The target is a bacterial thioesterase.

Target sequence: MPKIYQHSITVPNEAIDSNGHVNNIEYICWMLDAAIAHSNAQGWSSERYTKIGASWVVRSHHIEYILPAFANDEIVIYTWISSLHKIRSLRKYKFVRTHDQSVLVTAETNWVFFDFQRQRPRSVLPEISSAYEIVPEDEEP

Starting minibinder sequence: MRREVLFFFNGDDLAKVVIEHYVENGREMATVYIYFPDKPKPLISTATVKDDRFVARFRDDEGNSIYLAYRGGQIFVEIQPPH

Predicted starting complex, target first:
């Protein structure tokens, strides 16, 4: 079965900007939180990447803001790896408000696997790629 | 003071991030330097750190807003063009 990770948050008052809804920068922060939590759950912590001298480096984000979120909203962030080839992986996210099942945000992050000693991209190690089940587009939540 | 070096891609170019972690007046702080290969000087910003997390904000010479989210050794960078 493909592995879709779930990361739950309650929107704190501090995330609300002067417009009365969540500041868009908070979504970037929550994407990073969800990605780290998923990586940790699959056995790939920051410390483990440090030991091998290589890690994922962000190439780009694409974020679609569909509906606003408000203080005290309960949100589940679904995140999964959509593809993992050679030096790149694609991580996708879907933010769903639990009360009404509204899709609030969809997003993706393109990552490059990077050798810090040589300061250039490198092939993903098999032990990393085997830690994830790829979720194809027709199985996305 | 603790010094940390990270990277992100800006298009095809590799940008270097240097983070200086320190304590000032009992508060955890981070000063963040972003070095772009085509620029002689880094962008610099300071943020308050809580639980090894922060967001640093920058403005480049083209008017872009740059946001760097940090979480325990990992970064996301978002660059938003001016309107």

All structures and binding outcomes described here are computed predictions, not measurements.

Problem: The binder's F7, on strand 1, lies against target V57, F114, F116 and Q119, while its Q74, on strand 7, touches target I36 and hydrogen-bonds to S55. What do F7→V and Q74→I do?

Solution: Predicted binding is reduced. I74 meets target I36 and W111, but V7 makes no lasting contact, and binder F8 takes over packing from F9, suggesting that strand 1 slips. The starting sequence remains the best design so far, the base for each candidate until one outperforms it.

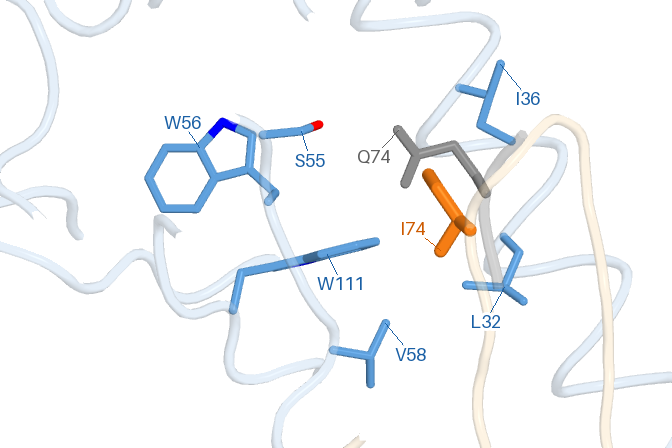
Q74→I near target I36, S55 and W111, with the old side chain gray, the new one orange and target residues blue. These views use one predicted model apiece and draw its polar contacts as dashes; the description keeps to bonds found in a majority of the models.

Problem: Binder F9 rests on target V57, R59 and V112 and pairs with the V58 backbone; the binder's loop residue G72 grazes target S46. How do F9→G and G72→A fare?

Solution: The modelled interaction gets much weaker. G9 keeps the backbone hydrogen bond but has no side chain to pack, the likely cost, since A72 changes little.

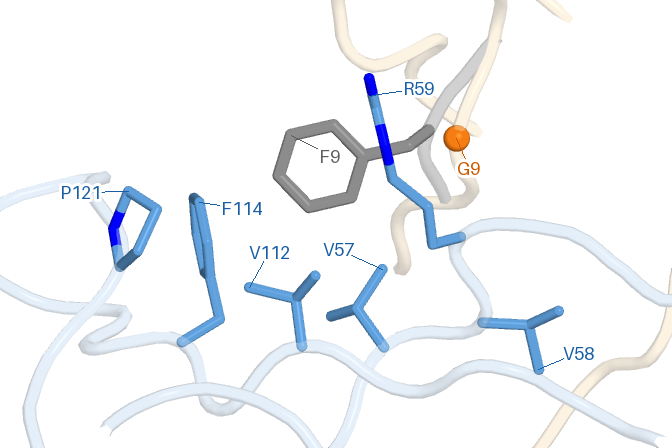
F9→G beside target V57, V58, R59 and V112.

Problem: Binder F7 covers the target's patch around F114, and binder V77, on strand 7, brushes target H61. What follows from F7→N and V77→M?

Solution: The candidate underperforms badly in silico. M77 gains a backbone hydrogen bond to target H61, but N7 reaches only target V57 and F114. A small amide probably suits this greasy surface poorly.

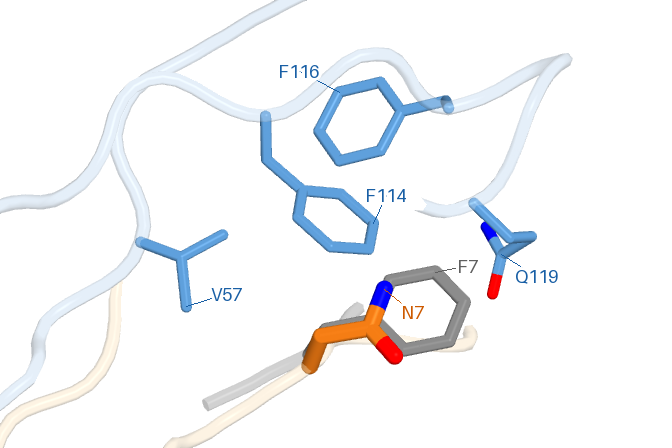
F7→N with target V57, F114, F116 and Q119.

Problem: Binder F9 sits over target V57, R59 and V112, while binder V77 scarcely reaches target H61. What happens with F9→Y and V77→H?

Solution: Predicted binding is greatly improved, and both substitutions are carried forward. Y9 preserves the ring packing and backbone pairing, while H77 contacts target V58 and hydrogen-bonds through its backbone to H61. Strand 7 may be better anchored, though neither substitution is tested alone.

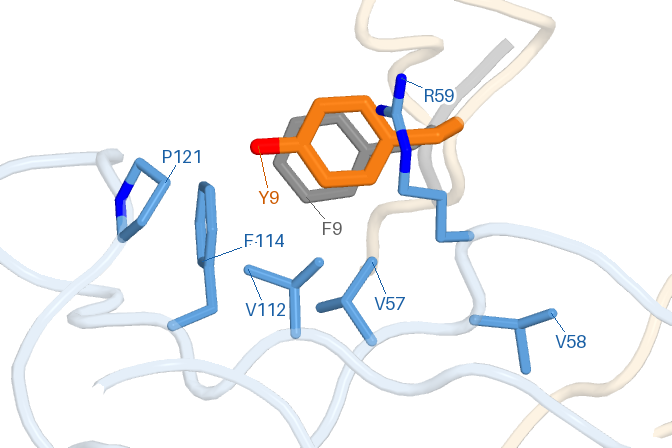
F9→Y against target V57, V58, R59 and V112.

Problem: Binder F76, on strand 7, fills a target pocket of I28, M31, L32, V58, H61, T109 and W111. The binder's loop residue R53 forms a salt bridge with target D33, and its F7 touches target V57, F114 and Q119. What about F7→Q, R53→T and F76→N?

Solution: The modelled interface deteriorates. Q7 still packs, but T53 loses the salt bridge, and N76 only touches target L32 and hydrogen-bonds to the I28 backbone. Leaving the hydrophobic pocket mostly empty probably contributes.

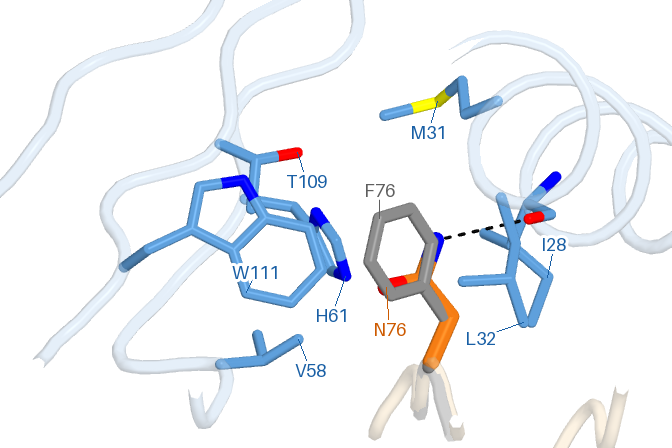
F76→N among target I28, M31, L32 and W111.

Problem: Binder R53 pairs with target D33, and binder Q74 contacts target I36 and S55. Where do R53→K and Q74→F lead?

Solution: Predicted binding is essentially unchanged, so neither is kept. K53 hardly reaches target D33, while F74 trades the hydrogen bond to target S55 for packing across I36, S46 and Y49. A loss and a gain may cancel, or both may be small.

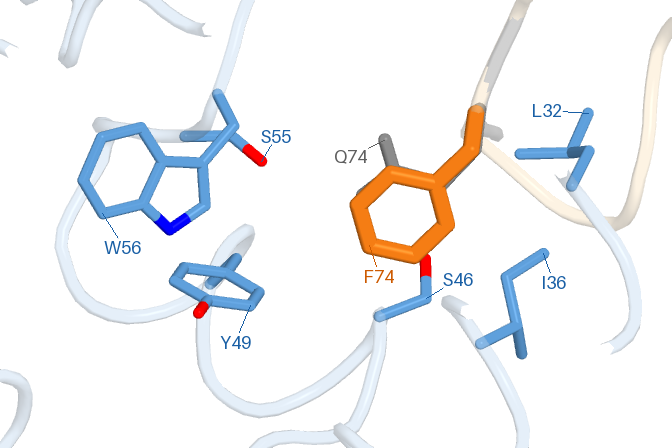
Q74→F near target I36, S46, Y49 and S55.

Problem: Binder F8, on strand 1, skims target V57 and V58, whereas binder F76 is enclosed in the pocket. What is the effect of F8→I and F76→Y?

Solution: The modelled interaction gets weaker. I8 stays peripheral, and Y76 keeps most pocket contacts, losing target T109 and hydrogen-bonding to Y93. That bond may not repay the cost of burying a hydroxyl.

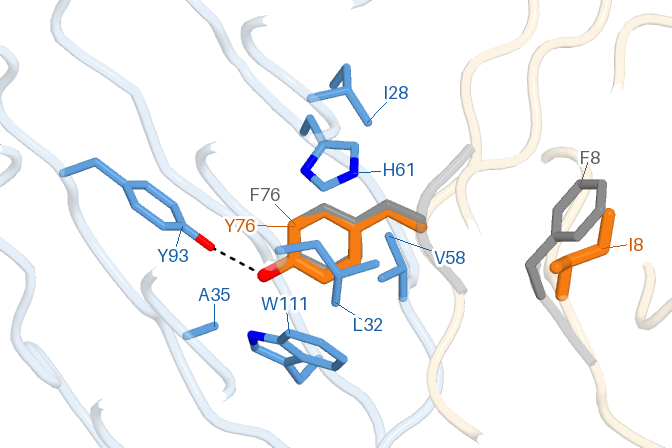
F76→Y and F8→I with target I28, V58, Y93 and W111.

Problem: Binder F7 leans on target V57, F114 and Q119, and binder F76 reaches target W111 in the pocket. How does a candidate with F7→P and F76→L compare?

Solution: Predicted binding is sharply reduced. L76 touches only target I28 and L32, the binder shifts, and its Y9 loses the backbone bond to target V58. Proline, lacking a backbone NH, may distort strand 1, and branched leucine may fit the pocket poorly.

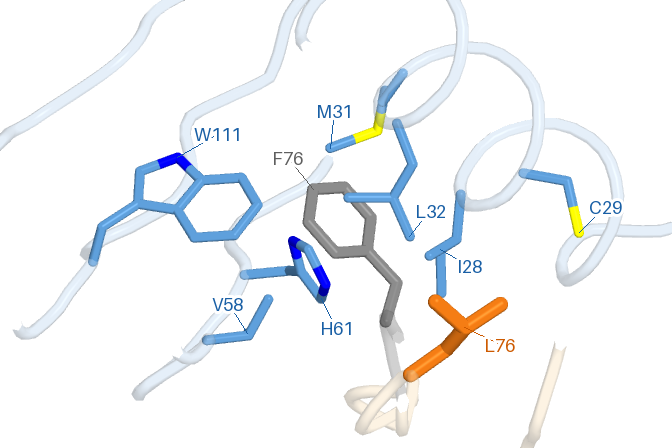
F76→L amid target I28, L32, V58 and W111.

Problem: Binder Q74 meets target I36 and S55, close to binder F76 in the pocket. What comes of Q74→F with F76→M?

Solution: The modelled interface improves, making this the best design so far. F74 spreads over target I36, S46 and Y49, and M76 retains the pocket contacts except target V58. Flexible methionine plausibly adapts to the cavity while staying nonpolar. The earlier neutral result with Q74→F included R53→K, so the credit cannot be divided.

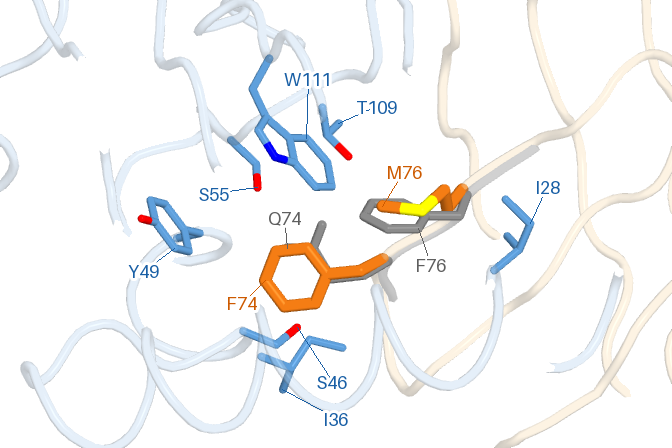
F76→M and Q74→F with target I28, I36, Y49 and W111.

Problem: Binder V5, on strand 1, grazes target F116; binder E78, on strand 7, touches target I28 and hydrogen-bonds to H61. What do V5→A and E78→Y bring?

Solution: In silico, the candidate underperforms by a wide margin. Y78 lies on target I25 and I28 without the hydrogen bond, A5 makes no stable contact, and binder F7 leaves target V57, F114 and F116. A displaced strand 1 may explain much of the loss.

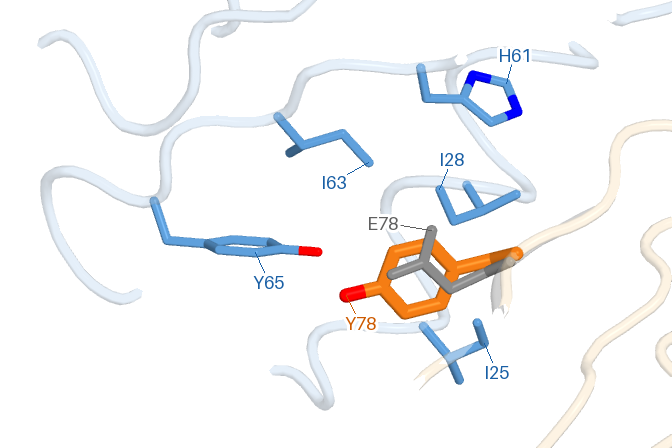
E78→Y beside target I25, I28 and H61.

Problem: Binder A69, on strand 6, touches target C29. The backbone of binder G72 hydrogen-bonds to target S46, and binder E78 contacts target I28 and H61. What results from A69→V, G72→P and E78→N?

Solution: The modelled interaction gets stronger, and all three are kept. V69 adds target I28 and N78 adds target I25, although the hydrogen bonds to target S46 and H61 and binder R53's salt bridge disappear. Fuller packing on the target helix, or a loop stiffened by proline, may outweigh those losses.

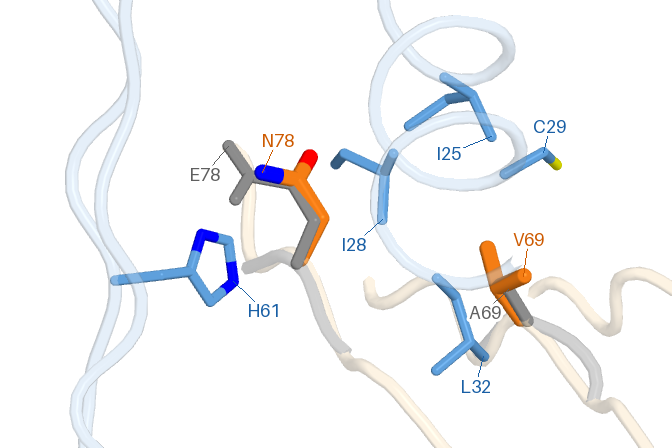
A69→V and E78→N along target I25, I28 and C29.

Problem: The binder's loop residue D12 forms a salt bridge with target R59. Its R71, on strand 6, forms another with target D33 while lying across L32 and I36. How do D12→Q and R71→Y perform?

Solution: The modelled interface deteriorates markedly. Y71 keeps the packing, but both salt bridges vanish. Charge pairing probably matters here, and binder R53's return to target D33 does not make up the loss.

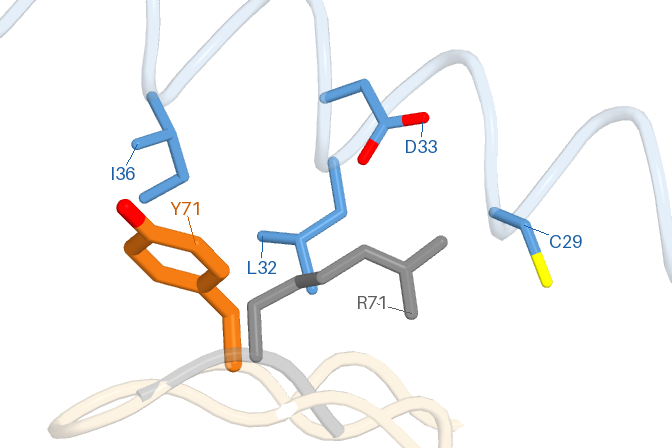
R71→Y near target L32, D33 and I36.

Problem: On binder strand 2, L14 touches target F114 and K16 has no regular partner; binder F74 covers target I36, S46 and Y49. What happens with L14→R, K16→Y and F74→L?

Solution: Predicted binding is greatly reduced. Neither R14 nor Y16 engages, and L74 leaves target S46 and Y49 for L32, W56 and W111. Binder F7 also loses target V57 and F114, so L14 may help hold that hydrophobic cluster together.

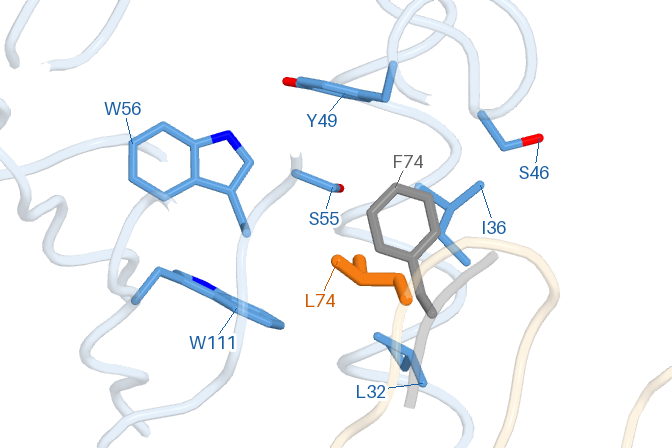
F74→L among target I36, Y49, W56 and W111.

Problem: Binder L6, on strand 1, touches target F116, binder V69 meets target I28 and C29, and the binder's loop residue G73 skims target S46 and S55. What do L6→Y, V69→I and G73→Y change?

Solution: This candidate underperforms in silico. Y6 retains target F116, I69 adds target L32, and Y73 settles on target S46. These contacts do not explain the decline.

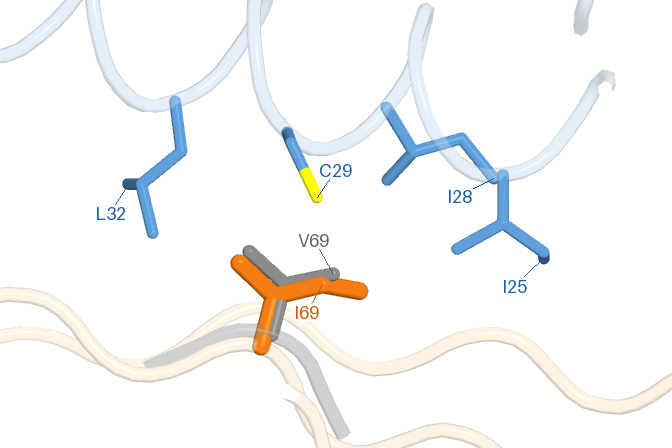
V69→I against target I28, C29 and L32.

Problem: Binder R71 pairs with target D33, and binder F74 spans target I36, S46 and Y49. What follows from R71→E and F74→Y?

Solution: The modelled interaction becomes far weaker. Both new residues touch target L32 and I36, but E71 puts a negative charge beside target D33, and Y74 loses target S46 and Y49. Repulsion and lost packing are both plausible causes.

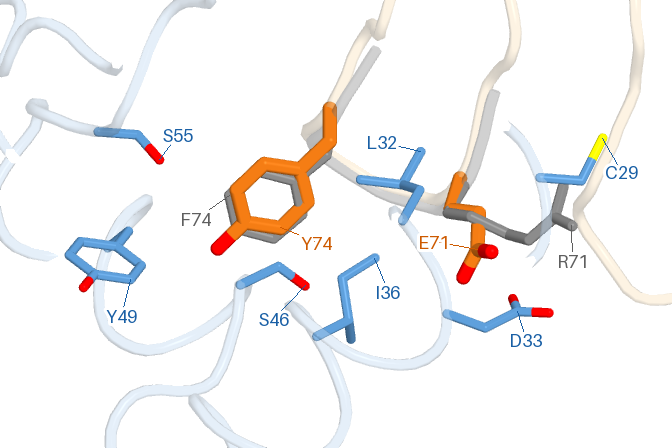
F74→Y and R71→E with target D33, I36, S46 and Y49.

Problem: Binder K16 has no lasting contact, binder G73 brushes target S46 and S55, and binder H77 engages target V58 and H61. How do K16→Y, G73→Y and H77→F fare?

Solution: Predicted binding is much reduced. Y16 stays unengaged and Y73 meets target S46. F77 keeps the backbone bond to target H61 but loses V58, while binder L6 and N78 lose target F116 and I25, respectively. These scattered losses may add up.

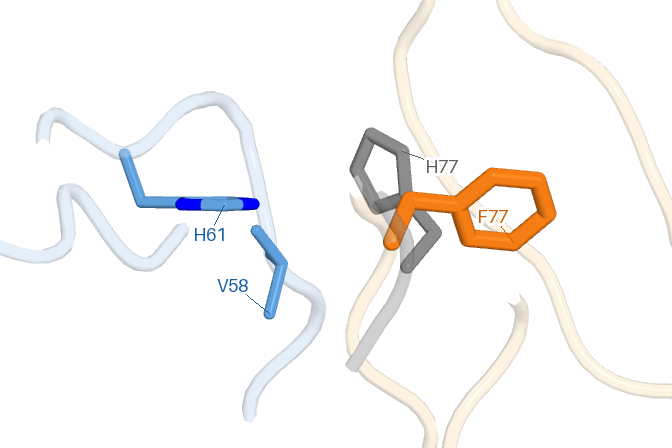
H77→F beside target V58 and H61.

Problem: Binder F7 covers target V57, F114, F116 and Q119, and binder R71 offsets the charge of target D33. What about F7→W with R71→E?

Solution: The candidate underperforms severely in silico. No reliable bound arrangement emerges, so its contacts cannot be read. Charge repulsion and an oversized ring are only possible explanations.

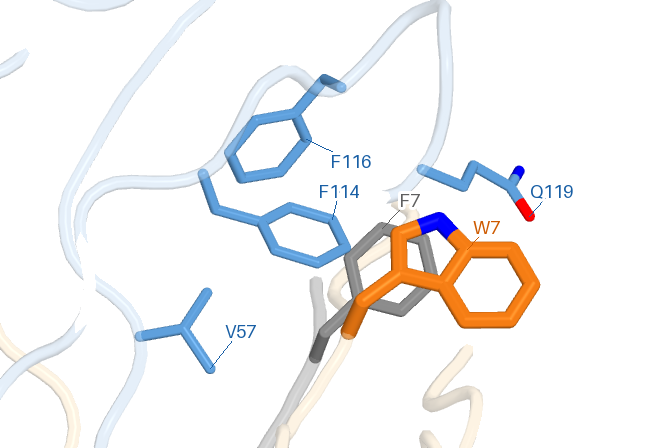
F7→W, overlaid on the earlier design's pose, with target V57, F114, F116 and Q119.

Problem: Binder L6, F7 and Y9 together cover the target's surface from R59 and V112 to F116. What is the effect of L6→Q, F7→L and Y9→N?

Solution: The modelled interface deteriorates greatly. Q6 only grazes target F116, L7 loses target Q119, and N9 keeps just target R59, without the backbone pairing. Binder D12's salt bridge also goes. Strand 1 seems to depend on broad nonpolar surfaces to stay seated.

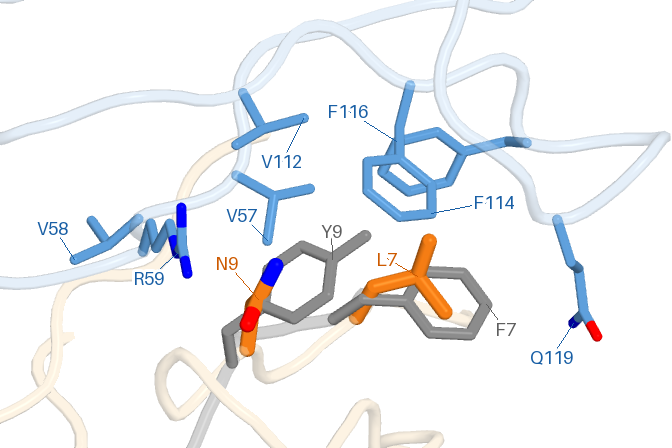
F7→L and Y9→N near target V57, R59, V112 and F114.

Problem: Binder V69 and N78 share target I28, while binder R71 meets L32, D33 and I36 on the same target helix. Where do V69→F, R71→Y and N78→H lead?

Solution: The modelled interaction gets much weaker. F69 gains target I25 as H78 loses it, and Y71 retains only target I36. Losing R71's salt bridge probably contributes, since every candidate that replaces this arginine fares poorly, though always alongside other substitutions.

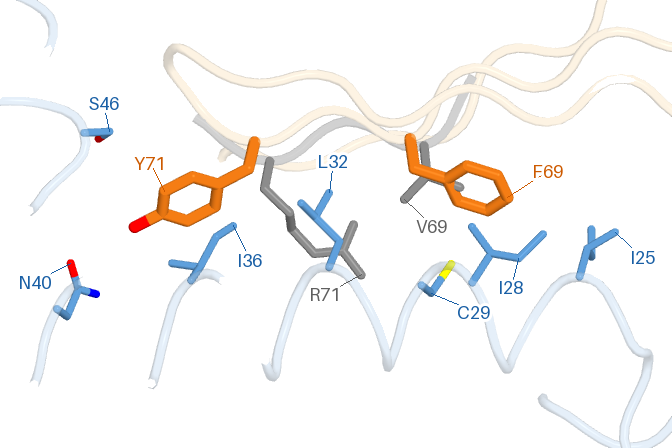
V69→F and R71→Y along target I25, I28, C29 and I36.

The best design overall carries F9→Y, A69→V, G72→P, Q74→F, F76→M, V77→H and E78→N. It far outperforms the starting design in silico, and its interface is predicted with confidence.

Final sequence: MRREVLFFYNGDDLAKVVIEHYVENGREMATVYIYFPDKPKPLISTATVKDDRFVARFRDDEGNSIYLVYRPGFIMHNIQPPH

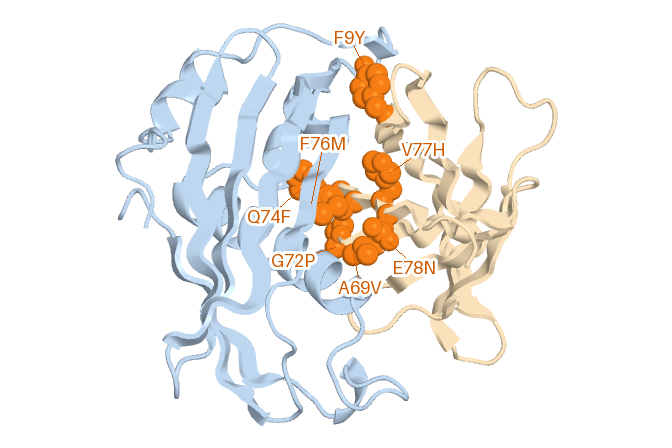
The final complex, with the target pale blue, the binder pale orange and side chains that differ from the start as orange spheres.

The predictions favor a binder that covers both the target's strands and its neighboring helix, although substitutions made in groups leave each position's role an inference. On the strand side, they favor phenylalanine at binder position 7, supported by leucines at 6 and 14, over target V57, F114 and F116. They also favor tyrosine at 9, its backbone paired with target V58, and histidine at 77 beside target V58 and H61.

Toward the helix, they favor methionine at binder position 76 in the hydrophobic pocket and phenylalanine at 74 against target I36 and Y49, with proline in the nearby loop at 72. Binder Y67, V69 and N78 cover target I25, I28 and C29. Opposite charges complete the modelled interface: binder D12 with target R59, and binder R71 with target D33.

The predictions disfavor replacing binder F7, removing the ring at 9, putting a polar group or leucine at 76, and neutralizing or reversing the paired charges. Extra bulk or an added hydrogen bond does not by itself promise stronger predicted binding.